Target: Thioesterase domain-containing protein, from Bacteria

Target sequence: MLDGRFPGLVGMRILAASASAVTGDLRVREELLAPNGYLHAATVVALADTVCGVGARLALPSEAAGFTTLELKTNYLGTARSGTVTVDATLVHGGRRTQVWDATVRDDAGRAIALFRCTQMVLYPTAPQQHSHSRRELCNTETEQA

Starting minibinder sequence: GKREPVLESVESSDDAPDYKVEAYREDGKVIVIVTSPSGEQEVRTQRVAPSDKIVIVNLRLGDKTFIVRLR

None of these binders was made or assayed, and all structures and effects on binding are computational predictions.

## Variant 1: position 46

The mutation p.Gln46His, in strand 4 of the binder, gave a better predicted binder than the starting design. Gln46 had rested against target Ala16 and hydrogen-bonded to target Thr23. His46 lay across target Ala16, Ala17, Ala21 and Val22, and hydrogen-bonded to the backbone of Ala21 instead. The imidazole ring probably suited this patch because it could cover small nonpolar side chains while offering a polar nitrogen to the backbone. The mutation was carried forward.

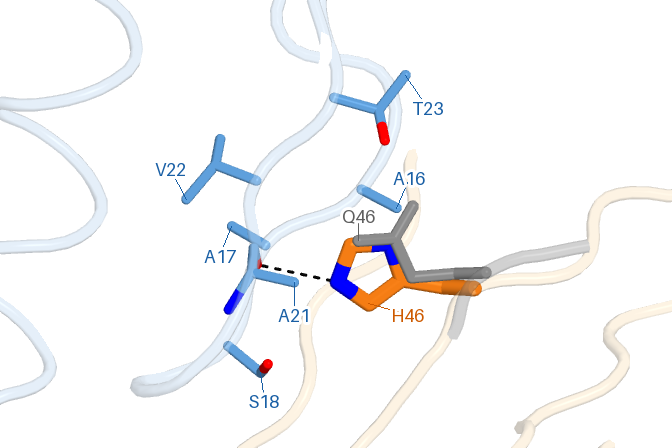
The p.Gln46His site, with the old side chain in gray, the new one in orange, and target Ala16, Ala17, Ser18, Ala21, Val22 and Thr23 in blue. In every panel, a dashed line is a polar contact in that particular model; some don't hold up in repeat predictions, and the text doesn't count them.

## Variant 2: positions 46, 47, 48 and 56

With p.His46Tyr + p.Arg47Lys + p.Val48Ile + p.Ile56Phe, predicted binding was much weaker than for the best design so far. Of the histidine's partners, Tyr46 kept only target Ala16, and binder positions 47 and 48 lost their glancing contacts around target Ser18. In strand 5, Phe56 retained the backbone hydrogen bond to target Ala17 and added packing against target Ile14, Ala17 and Val54.

The binder shifted, gaining contacts through its Val55 and Val57, while its Arg44 left target Leu15 and its Asp52 lost part of its hold on target Ser18 and Ser20. The larger aromatic rings may have forced the shift, but no single mutation could be blamed.

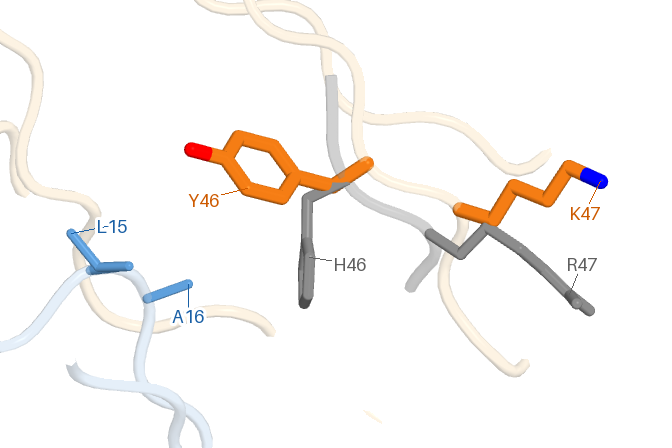
The p.His46Tyr + p.Arg47Lys sites near target Leu15 and Ala16, with the previous binder superimposed on the new pose.

## Variant 3: position 67

In binder strand 6, p.Ile67Thr was computed to be favorable. Ile67 had only grazed target Met1, and the smaller, more polar threonine made no lasting contact with the target, so the contacts did not explain the gain. Thr67 joined His46 in the best design so far.

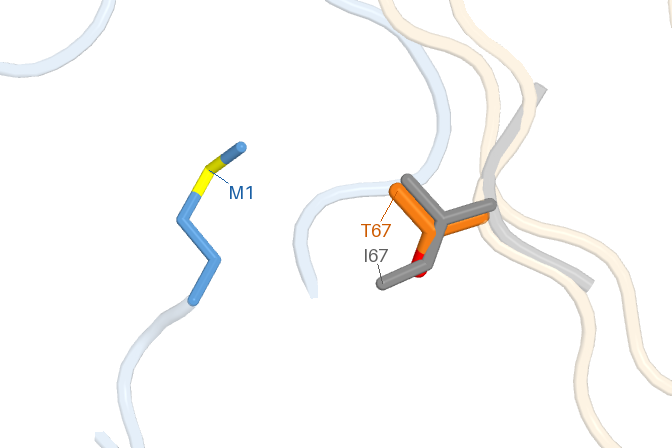
The p.Ile67Thr site with target Met1.

## Variant 4: position 17

Predicted binding was essentially unchanged by p.Pro17Asp. Neither proline nor aspartate engaged the target from this binder loop, consistent with the indifference to an added charge. The mutation was not retained.

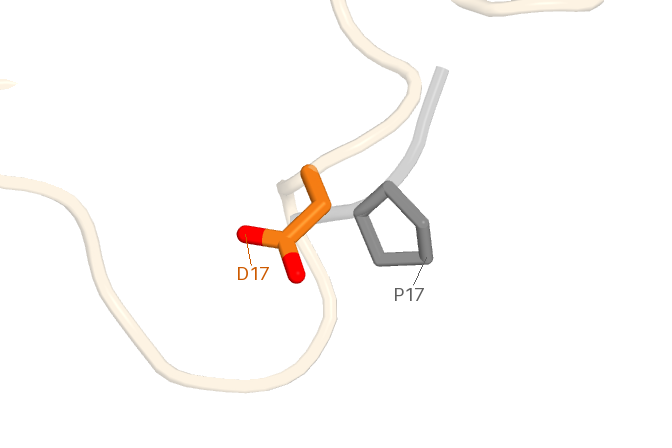
The p.Pro17Asp site, with no target residue near enough to appear.

## Variant 5: position 52

The charge reversal p.Asp52Arg produced a poorer predicted binder. From a binder loop, Asp52 had sat against target Ser18 and hydrogen-bonded to it and to target Ser20, including the latter's backbone. Arg52 kept none of these contacts, and the binder adopted a different pose. A short carboxylate can accept hydrogen bonds from serine hydroxyls and backbone amides, a role that the long, hydrogen-donating arginine presumably could not fill.

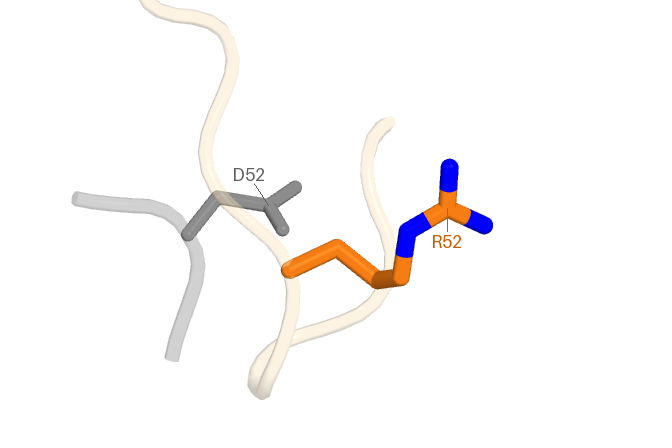
The p.Asp52Arg site, with the previous binder superimposed on the new pose and no target residue within range.

## Variant 6: position 46

The mutation p.His46Leu was expected to hurt binding severely. Leucine still covered target Ala16, Ala17 and Ala21, but lost the contact with target Val22 and the hydrogen bond to the Ala21 backbone. Binder Asp52 also lost its bond to the backbone of target Ser20. So large a drop, with much of the packing intact, suggested that nonpolar coverage alone was insufficient here.

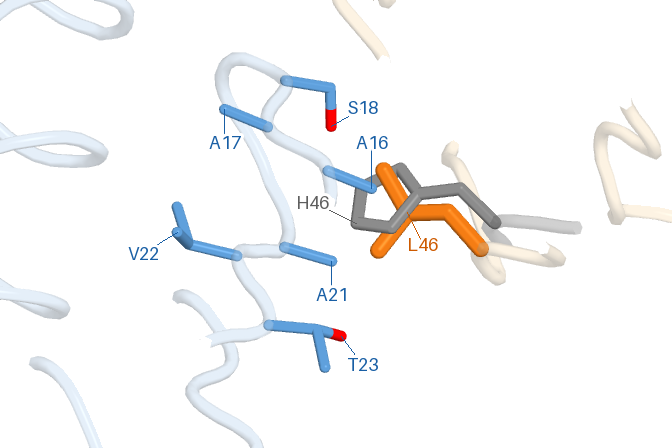
The p.His46Leu site facing target Ala16, Ala17, Ala21 and Val22.

## Variant 7: position 46

Restoring the starting residue with p.His46Gln weakened predicted binding. Glutamine again touched target Ala16 and hydrogen-bonded to target Thr23, giving up the ring's broader coverage and its bond to the backbone of target Ala21. The penalty was smaller than with leucine, perhaps because glutamine still formed a hydrogen bond. His46 was kept.

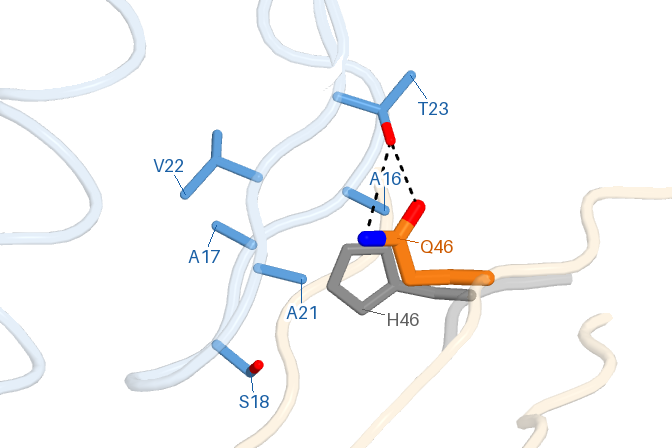
The p.His46Gln site facing target Ala16, Ala17, Ala21, Val22 and Thr23.

## Variant 8: position 56

In binder strand 5, p.Ile56Met was computed to be unfavorable. The backbone pairing with target Ala17 survived, but the packing that Ile56 made against target Met1 in the best design so far did not. That loss may have contributed, as may the exchange of a β-branched, strand-favoring residue for a more flexible one.

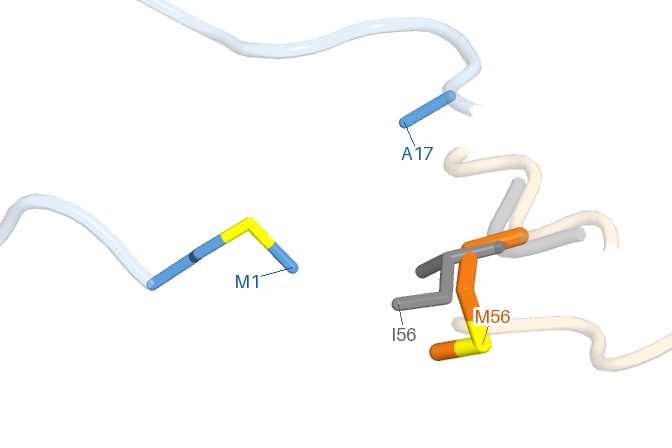
The p.Ile56Met site with target Met1 and Ala17.

## Variant 9: position 44

A much poorer predicted binder resulted from p.Arg44Asp in strand 4. Arg44 had lain against target Leu15, whereas aspartate made no persistent contact, and binder His46 also lost its packing against target Ala17. Because leucine is nonpolar, arginine's contribution plausibly came from its long aliphatic stem, which aspartate lacks.

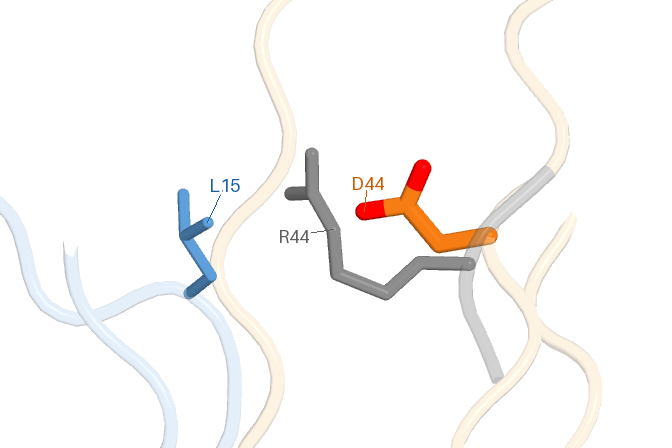
The p.Arg44Asp site with target Leu15.

## Variant 10: position 46

Predicted binding was far weaker with p.His46Val. Valine reached only target Ala16, leaving target Ala17, Ala21 and Val22 without their former partner. It appeared too short to span the patch and, like leucine, had no side-chain group able to bond to the target backbone.

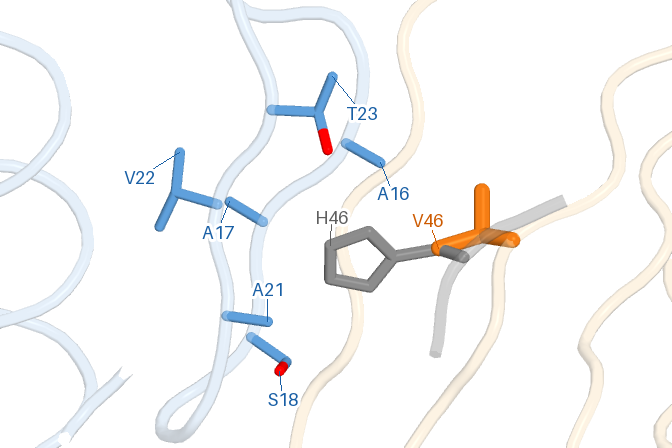
The p.His46Val site facing target Ala16, Ala17, Ala21 and Val22.

## Variant 11: position 55

The strand 5 mutation p.Val55Gln was expected to hurt binding. Val55 had nestled against target Ser18; glutamine made no stable contact, and the binder docked differently. The compact valine may have helped seat the strand that paired with the target, which a longer polar side chain might do less well.

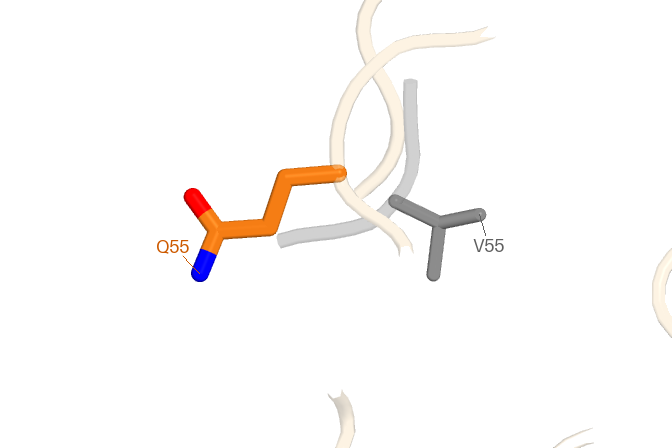
The p.Val55Gln site, with the previous binder overlaid on the new pose and no target residue close enough to show.

## Variant 12: positions 46, 47, 49 and 56

The combination p.His46Asn + p.Arg47Glu + p.Ala49Leu + p.Ile56Val was computed to be highly unfavorable. The binder took up another pose, in which none of the mutated residues held on to the target. The His46 contacts disappeared, along with the light touch of Arg47 near target Ser18, the backbone hydrogen bond from Ala49 to target Ser20, and the contacts of Ile56 with target Met1 and Ala17. Removing histidine was a plausible contributor, given the single mutations at that position, but the effects could not be separated.

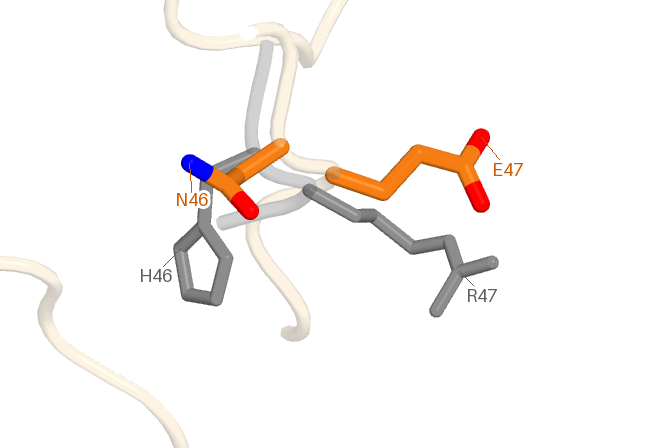
The p.His46Asn + p.Arg47Glu sites, with the previous binder overlaid on the new pose and no target residue within range.

## Variant 13: positions 44, 49, 54 and 56

Together, p.Arg44Met + p.Ala49Thr + p.Ile54Ala + p.Ile56Val made a far poorer predicted binder. The pose changed, separating binder position 44 from target Leu15, position 49 from target Ser20, and position 56 from target Met1 and Ala17. Binder Ile54 had skimmed target Ala17, Ser18 and Ala19, while Ala54 only brushed target Met1. Retaining His46 was thus not enough to preserve the interface, although the responsible mutation or mutations remained unidentified.

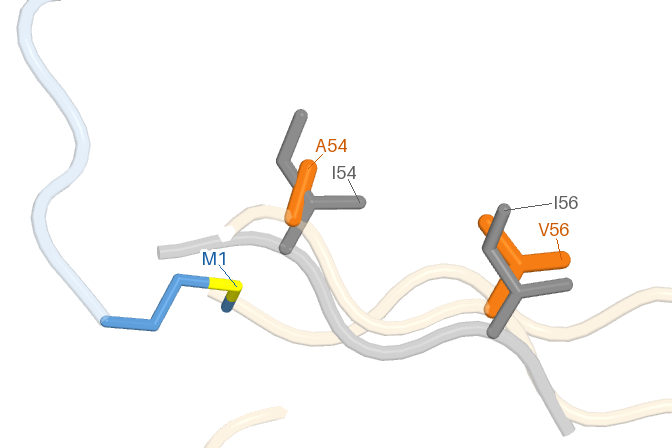
The p.Ile54Ala + p.Ile56Val sites near target Met1, with the previous binder superimposed on the new pose.

## Variant 14: positions 15, 49, 54 and 70

With p.Asp15Gly + p.Ala49Lys + p.Ile54Leu + p.Leu70Ala, predicted binding was stronger. In the binder loop after strand 4, Lys49 leaned against target Ser20, replacing the backbone hydrogen bond made by Ala49. Leu54 kept the same marginal contacts as isoleucine with target Ala17, Ser18 and Ala19. Binder positions 15, in a loop, and 70, in strand 6, engaged the target neither before nor after, and binder His46 lost its contact with target Val22.

Lysine's longer side chain may have given the target loop more surface to rest on, but the gain could not be assigned to any one mutation. All four were carried forward.

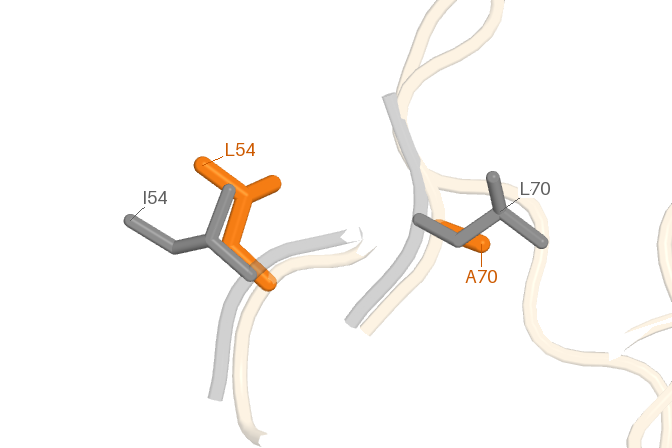
The p.Ile54Leu + p.Leu70Ala sites, with no target residue near enough to appear.

## Variant 15: position 57

In binder strand 5, p.Val57Leu was computed to be about neutral. Val57 had made only faint contact with target Leu15 and Ala16. The longer leucine settled against Ala16, and binder Val55 gained packing against target Ser18. These closer contacts brought no evident advantage, and Val57 was kept.

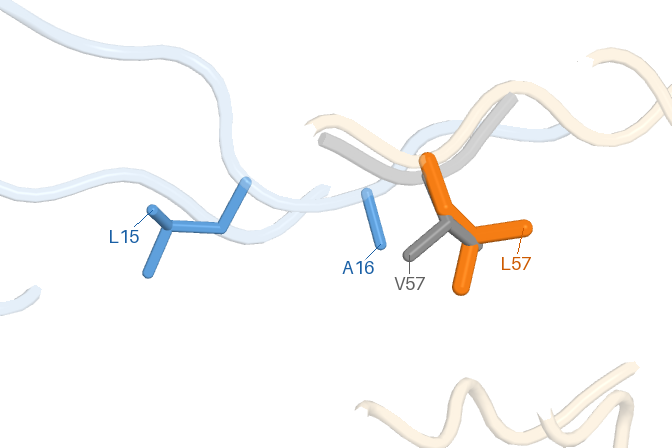
The p.Val57Leu site with target Leu15 and Ala16.

## Variant 16: position 55

The mutation p.Val55Leu led to weaker predicted binding. In the best design so far, Val55 lightly touched target Ala17 and Ser18. Leucine pressed against Ala17, and binder Arg44 gained a hydrogen bond to the backbone of target Leu15. However, binder His46 lost both its packing against Ala17 and a hydrogen bond it had been making to Ser18. The larger side chain may have competed with histidine for the same surface, and it was not adopted.

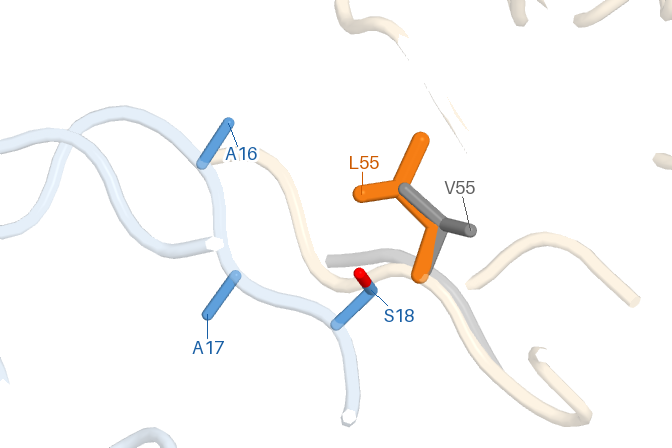
The p.Val55Leu site with target Ala16, Ala17 and Ser18.

## Final design and target preferences

Variant 14 was the best design overall and a much better predicted binder than the starting design, with a confidently modelled interface. It carried p.Asp15Gly + p.Gln46His + p.Ala49Lys + p.Ile54Leu + p.Ile67Thr + p.Leu70Ala.

Final sequence: GKREPVLESVESSDGAPDYKVEAYREDGKVIVIVTSPSGEQEVRTHRVKPSDKLVIVNLRLGDKTFTVRAR

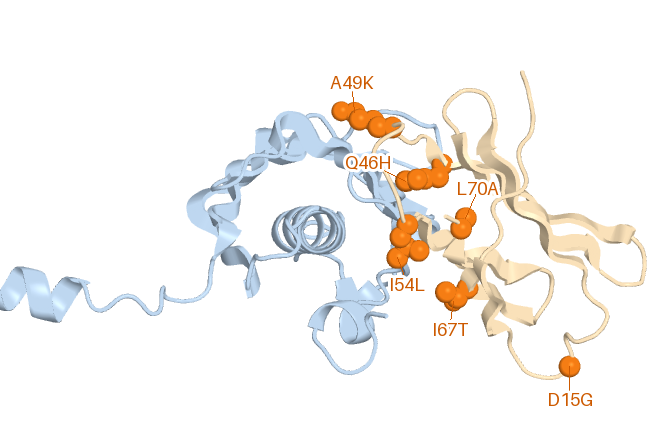
The whole final complex, with the target in pale blue, the binder in pale orange, and side chains that differ from the starting design as orange spheres.

The predictions favored a binder that paired one of its strands with the target strand around Leu15 to Ala17. Binder Ile56 and Asn58 made backbone hydrogen bonds to target Ala17 and Leu15, respectively, and Asn58 also bonded to the backbone of target Ile14. Along this binder strand, the β-branched Val55 and Ile56 were preferred to the alternatives tried, while position 57 accepted valine or leucine. Binder Arg60 remained near the like-charged target Arg13, a possible repulsion that no variant examined.

Beside the paired strands, the predictions favored histidine at binder position 46, where a flat, polar ring covered target Ala16, Ala17 and Ala21 and hydrogen-bonded to target Ser18 and the Ala21 backbone. They also favored a long side chain, Arg44, against target Leu15, and a short hydrogen-bond acceptor, Asp52, at target Ser18 and Ser20. Binder Lys49 fitted against target Ser20, although its own contribution was not isolated. The changes to avoid in the binder, by these predictions, were aliphatic residues or glutamine at position 46, charge reversals at 44 and 52, and longer side chains at 55 and 56.